The nanobody in this tutorial covers a mostly helical surface on a colicin immunity domain-containing protein from Luteimonas. The target sequence may be just one domain of that protein.

Target: MSRELEEYIDLIDEYLSSSIDSSHFCNRFIAKFKLAAELPEHEFSILDQLFSDADCFTEDQGLIASNPELYINADQLKERAAEALAALVKEAG

Starting nanobody: QVQLQESGGGLVQAGGSLRLSCAASGNTFNIHHMGWYRQAPGKEREFVAAIVLDVATSYADSVKGRFTISRDNAKNTVYLQMNSLKPEDTAVYYCASDALRYWGQGTQVTVSS

Structure prediction before any mutation:
Amino acid sequence: MSRELEEYIDLIDEYLSSSIDSSHFCNRFIAKFKLAAELPEHEFSILDQLFSDADCFTEDQGLIASNPELYINADQLKERAAEALAALVKEAG
Amino acid sequence: QVQLQESGGGLVQAGGSLRLSCAASGNTFNIHHMGWYRQAPGKEREFVAAIVLDVATSYADSVKGRFTISRDNAKNTVYLQMNSLKPEDTAVYYCASDALRYWGQGTQVTVSS
Repeated sequence: MSRELEEYIDLIDEYLSSSIDSSHFCNRFIAKFKLAAELPEHEFSILDQLFSDADCFTEDQGLIASNPELYINADQLKERAAEALAALVKEAG
Repeated sequence: QVQLQESGGGLVQAGGSLRLSCAASGNTFNIHHMGWYRQAPGKEREFVAAIVLDVATSYADSVKGRFTISRDNAKNTVYLQMNSLKPEDTAVYYCASDALRYWGQGTQVTVSS
């Protein structure tokens, strides 16, 4: 497992264990992914999907209510992060 | 801080089934990520299955469709239902948790032809 992949897994685990909240997770994850070194295609694809999910996260109930197909709440983001982690653990081997 | 104990291993004929259990004890409050790994003699430990938050699962290609991971949060226990077992599934099976920080002692599964 590469050091970079381990760092993503650790960050997702911090989030899923409630060590950081959704907003802090999104800020750290988005910043890390924008600075990404080269990743294998499969791992990049998994993280790119989570990046898209993090971009759709909001705590604004009005935005969620007005366009629920576009925005996701904290519970949905946790589910997306869990899906990403399960896929990443499989790719790591 | 967290102890994992596997059970349910044994000897089974090819085509048979077994269900493994992994009970977690100790400070289990933050355990959201659990998985199964296996190691055959002379081989490296390999991934078998993972479950995250009860909802996200993944499987090694060699076991997909035959093995099912599940979780009972009330009991802090993860299960591996193994169907259509093959001699190639013979290994010590390990439960792991929390970014692979905690490991069980392993349970032997032997599939005879």

Residues are numbered sequentially along each chain, without an antibody numbering scheme. All structures and binding effects here are computed, and none has been measured. Each step alters the nanobody and is compared with the baseline, the best design so far.

## Step 1: A56N

A56, in CDR2, rests against target A82 and E83. What happens with the larger, polar side chain of A56N?

The substitution is predicted to destabilize the complex severely, and no reliable binding pose emerges. Asparagine may fit poorly this close to the helix.

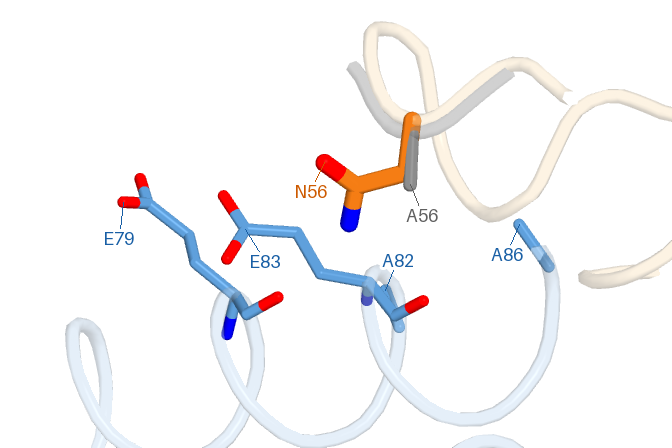
A56N laid onto the baseline pose near target E79, A82, E83 and A86, with the old side chain gray, the new one orange and the target blue. Dashes in these pictures mark polar contacts in a single prediction; the text counts only contacts that most of the models share.

## Step 2: V55L and S58A

In CDR2, V55 has no lasting target contact, while S58 lies against target A86 and K90 and hydrogen bonds to the A86 backbone. How do V55L and S58A fare together?

They are predicted to stabilize the complex, and both enter the baseline. L55 reaches target K78, E79 and A82, and A58 keeps serine's packing without its hydrogen bond. Elsewhere, nanobody R101 gains a salt bridge to target D10, while H32 leaves target L16 and L53 leaves target A82. Leucine's longer reach may help, but neither substitution is isolated.

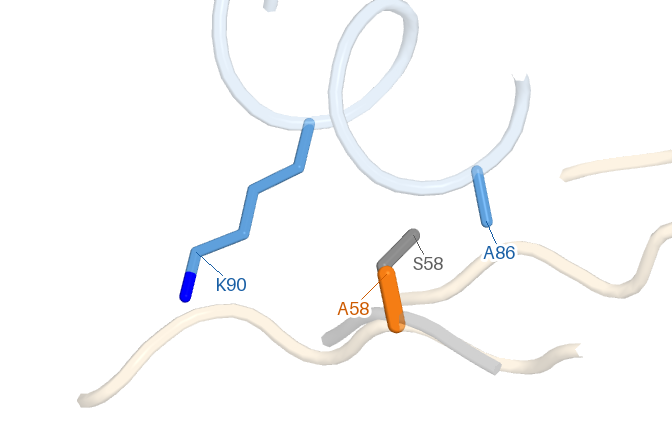
S58A beside target A86 and K90.

## Step 3: L53Y and L100N

L53 in CDR2 contacts target L16, and L100 in CDR3 grazes target M1. Can these positions take the more polar L53Y and L100N?

The pair is predicted to destabilize the complex. Y53 keeps L16 and hydrogen bonds to the target's S17 backbone, while N100 makes no stable contact. Nanobody L55 loses target K78 and E79, and the R101 salt bridge goes, so the bulky ring may shift the binder.

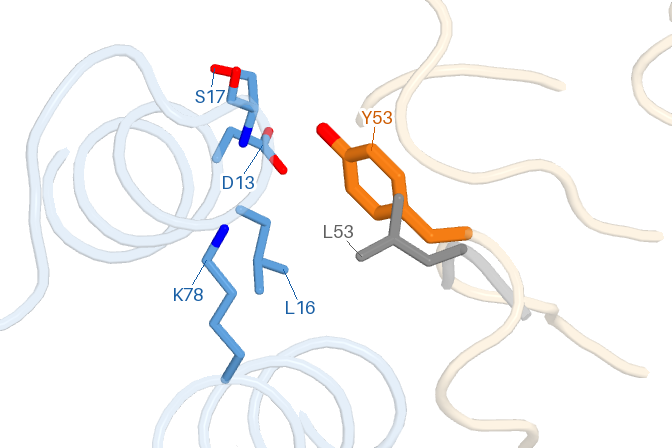
L53Y among target D13, L16, S17 and K78.

## Step 4: H32N

H32, in CDR1, leans on target S17. What does exchanging its ring for an amide, H32N, do?

A large stabilization of the complex is predicted, and N32 joins the baseline. It hydrogen bonds to target D13, including its backbone, and to S17, while packing against L16. Nanobody H33 also gains target V89. The compact amide, both donor and acceptor, seems well matched to this polar patch.

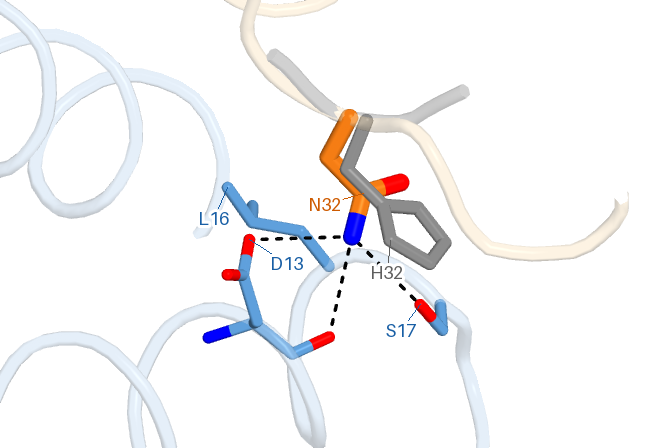
H32N with target D13, L16 and S17.

## Step 5: F29S

F29, in CDR1, makes no persistent contact with the target. Does shrinking it with F29S matter?

Predicted stability is essentially unchanged, so F29 stays. Serine makes no lasting contact either, consistent with a position outside the interface.

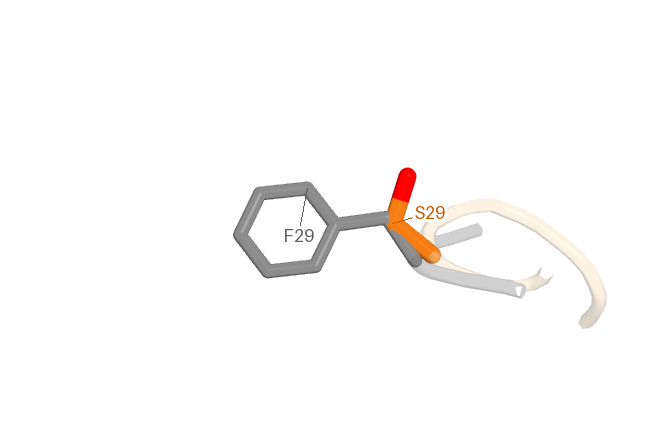
F29S, with no target residue close enough to draw.

## Step 6: L100G

Nanobody L100 now sits against target M1. What follows when L100G removes the side chain?

The complex is predicted to be about as stable as before, and the baseline stands. G100 loses M1, nanobody H33 loses target V89, and the R101 salt bridge disappears. Nanobody D98 also moves away from the like-charged target D10. Either these contacts matter little or the changes offset each other.

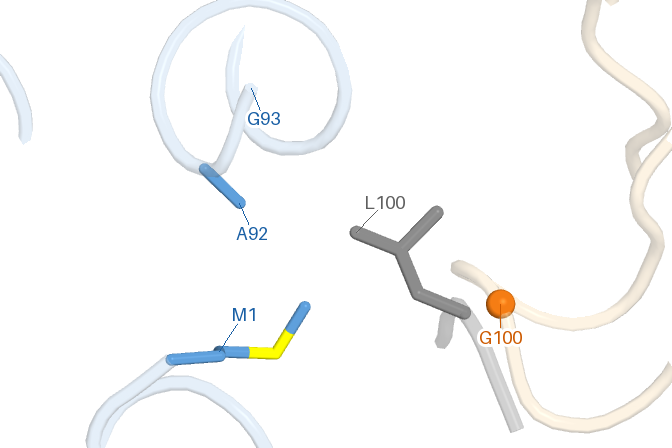
L100G near target M1, A92 and G93.

## Step 7: V52Y and L100F

V52, in CDR2, nestles against target A82, L85 and A86, while nanobody L100 touches target M1. What do the aromatic rings of V52Y and L100F bring?

Together they are predicted to destabilize the complex greatly, leaving no dependable pose. Crowding at the closely surrounded position 52 is a plausible cause, though F100 may contribute.

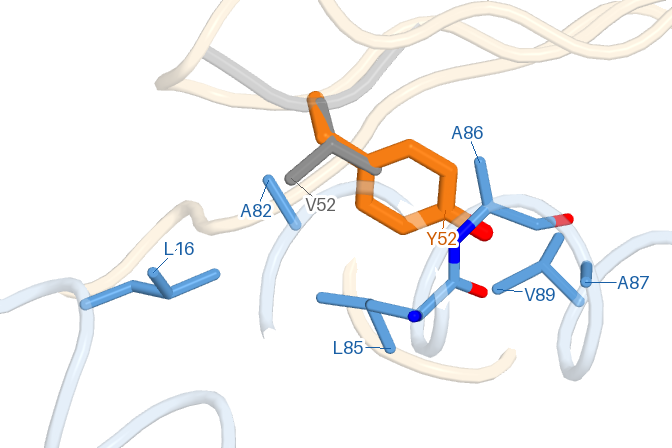
V52Y laid onto the baseline pose among target L16, A82, L85, A86 and V89.

## Step 8: L55F

Nanobody L55 lies along target K78, E79 and A82. How does a ring, L55F, compare?

The prediction shows no real change in stability, and leucine remains. F55 retains E79 and A82 but gives up K78. Either large hydrophobe can apparently cover this stretch of helix.

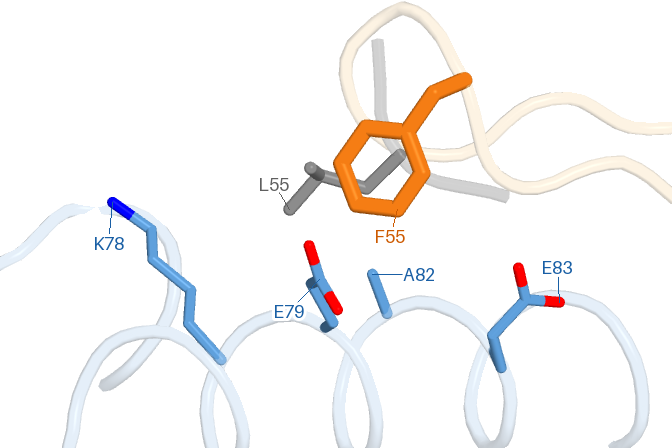
L55F beside target K78, E79, A82 and E83.

## Step 9: N30S and L100N

N30 in CDR1 hydrogen bonds to target S17, and nanobody L100 contacts target M1. What is the effect of N30S with L100N?

The pair is predicted to leave stability much as it was, and is not kept. S30 only brushes S17, as N100 does M1, so neither original contact seems essential. This also points toward L53Y as the problem in step 3, although the baseline has changed.

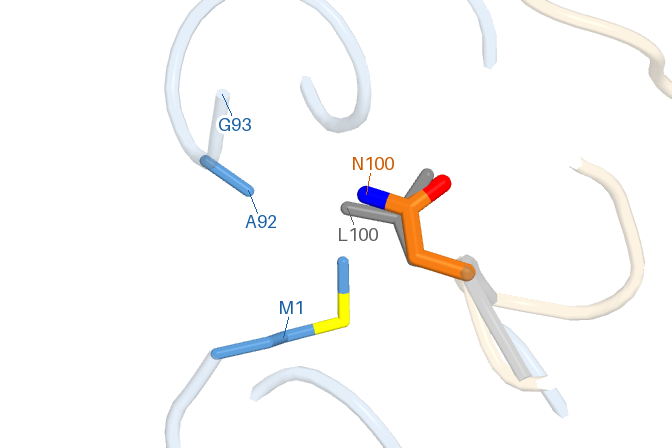
L100N near target M1, A92 and G93.

## Step 10: A50F and L55R

In CDR2, A50 skims target V89, and L55 covers target K78, E79 and A82. What comes of adding bulk with A50F and charge with L55R?

Heavy destabilization of the complex is predicted, with no credible pose. The ring may lack room, or arginine may be repelled by K78 despite the nearby E79. The two effects cannot be separated.

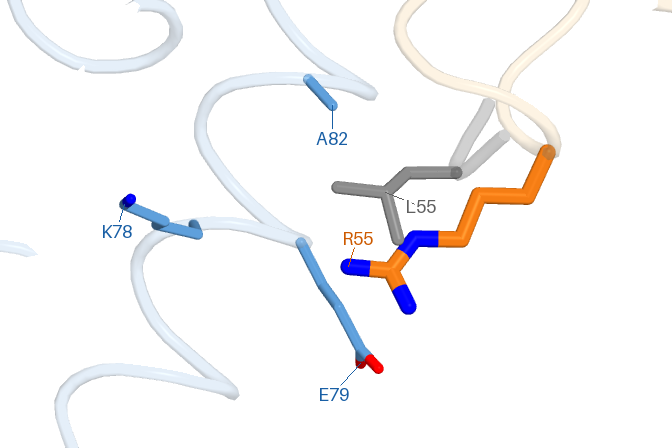
L55R with target K78, E79 and A82.

## Step 11: N32Y and Y59H

Nanobody N32 hydrogen bonds to target D13 and S17 and touches L16, while Y59 in CDR2 bonds through its backbone to target K90. Where do N32Y and Y59H lead?

They are predicted to destabilize the complex sharply. H59 preserves the backbone bond, but Y32 merely rests on D13 and S17. Nanobody H33 loses target V89, though F47 gains a backbone bond to target G93. Losing asparagine's hydrogen bonds is the likeliest cause, in line with step 4.

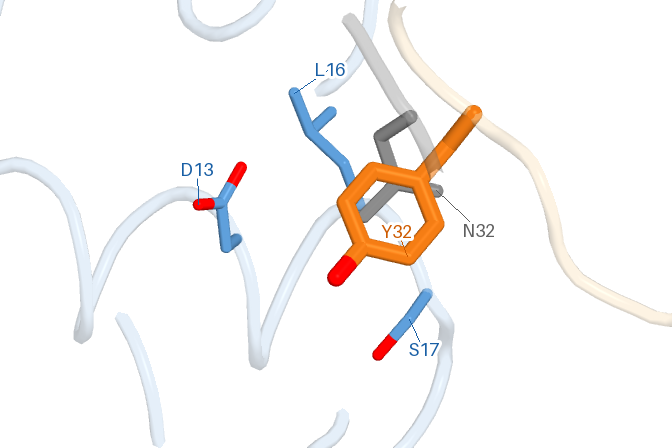
N32Y against target D13, L16 and S17.

## Step 12: A58G and R101Q

Nanobody A58 meets target A86 and K90, and R101 in CDR3 pairs with target D10. How does the complex respond to A58G and R101Q?

Its predicted stability falls steeply. G58 hardly reaches A86, Q101 has no stable partner, and nanobody L100 leaves target M1. The salt bridge vanished without net cost in step 6, which casts suspicion on the lost methyl group at 58, though arginine could matter in other ways.

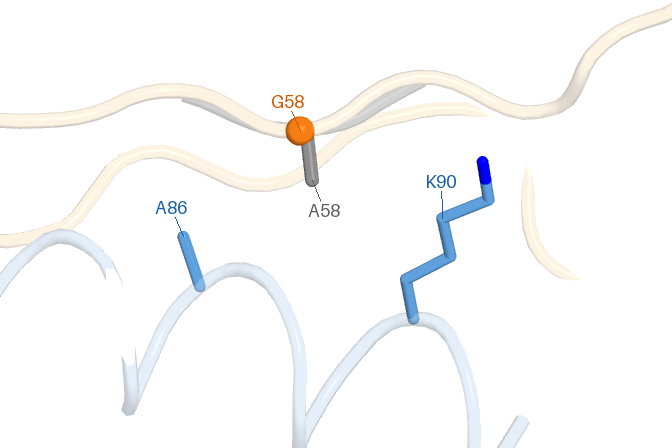
A58G beside target A86 and K90.

## Step 13: T57I and A99P

T57 in CDR2 lightly touches target A86, and A99 in CDR3 contacts target M1 and I9. What do T57I and A99P change?

This combination is predicted to destabilize the complex. I57 remains marginal, P99 keeps I9 and trades M1 for target V89, and nanobody L100 also loses M1. Proline may constrain the loop, but the contacts offer no clear explanation.

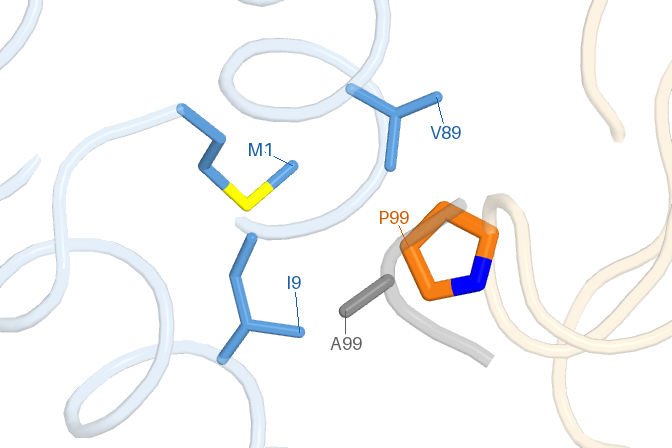
A99P near target M1, I9 and V89.

## Step 14: A56Y and Y59F

Nanobody A56 sits on target A82 and E83, and the Y59 backbone bonds to target K90. How do A56Y and Y59F turn out?

The model predicts a less stable complex. F59 keeps the bond and Y56 adds target A86, but nanobody A58 loses A86, and H33 and F47 lose target V89. As step 1 suggests, a larger residue at 56 may hold the binder off the helix.

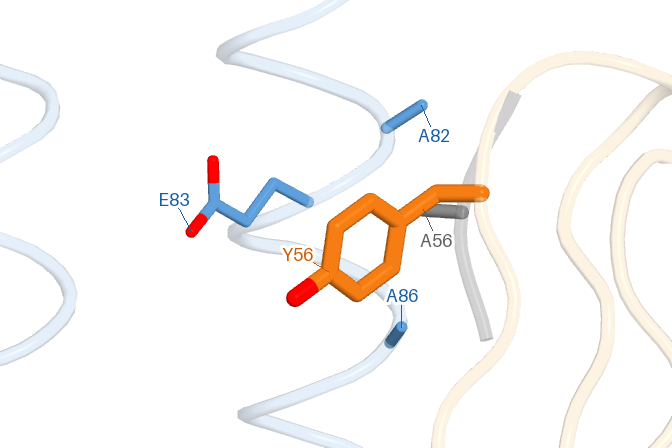
A56Y against target A82, E83 and A86.

## Step 15: L55T and R101Q

Nanobody L55 spans target K78, E79 and A82, while R101 forms its salt bridge with target D10. What results from L55T with R101Q?

The complex is predicted to be strongly destabilized. Neither new residue holds a target contact, and nanobody N32 loses its bond to target S17. Threonine, like the original valine, is probably too short. Yet R101Q appears in both this decline and step 12, so it may share responsibility.

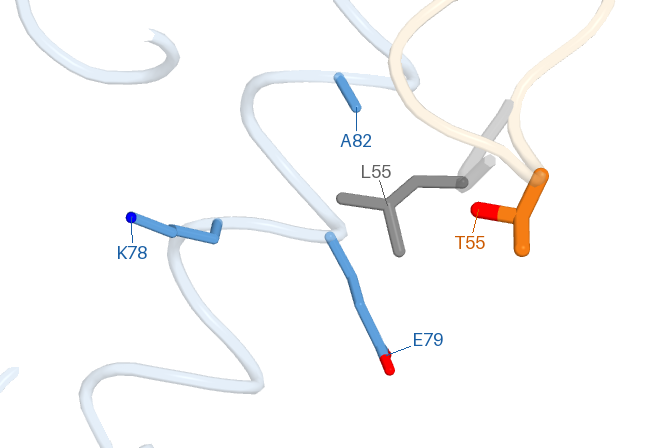
L55T near target K78, E79 and A82.

## Step 16: H33T and L100G

H33, in CDR1, presses on target L85 and V89, and nanobody L100 on target M1. What happens when H33T and L100G shrink both?

The substitutions are predicted to stabilize the complex, and both are kept. T33 only just meets L85 and V89, and G100 has no lasting contact. The R101 salt bridge goes, while nanobody D98 moves away from the like-charged target D10 and D13. Since L100G alone was neutral, H33T probably makes the difference, alone or in combination. Eased crowding or repulsion is possible, but the contacts do not settle it.

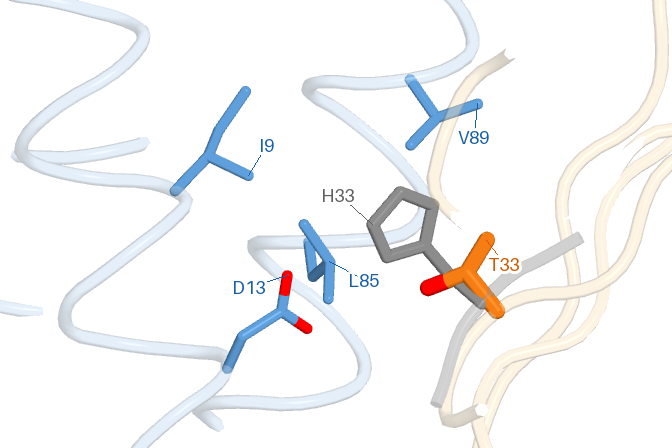
H33T among target I9, D13, L85 and V89.

## What the target favors

The best design carries H32N, H33T, V55L, S58A and L100G. Its interface is modelled with confidence, and its complex is predicted to be far more stable than the starting one.

Final nanobody: QVQLQESGGGLVQAGGSLRLSCAASGNTFNINTMGWYRQAPGKEREFVAAIVLDLATAYADSVKGRFTISRDNAKNTVYLQMNSLKPEDTAVYYCASDAGRYWGQGTQVTVSS

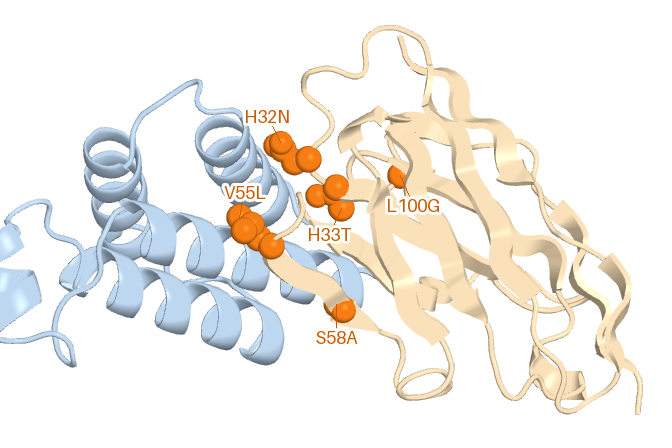
The final complex, with the target pale blue, the nanobody pale orange and side chains that differ from the start as orange spheres.

The predictions most clearly favor asparagine at nanobody position 32, hydrogen bonding to target D13 and S17, with L53 beside it on target L16. Along the target helix from K78 to K90, they favor compact nonpolar residues in V52, A56 and A58, and a longer hydrophobe, leucine or phenylalanine, at 55. Framework F47 covers target V89, K90 and G93, while the nanobody's Y59 backbone and D61 carboxylate engage K90. These contacts persist from the start, though F47 and D61 are never varied.

Threonine appears preferable to histidine at nanobody position 33, at least alongside G100, and positions 29, 30 and 100 look tolerant. The predictions argue against enlarging A56. With less certainty, because the substitutions come in pairs, they also disfavor aromatic rings at 32, 50, 52 and 53, threonine or arginine at 55, glycine at 58 and glutamine at 101.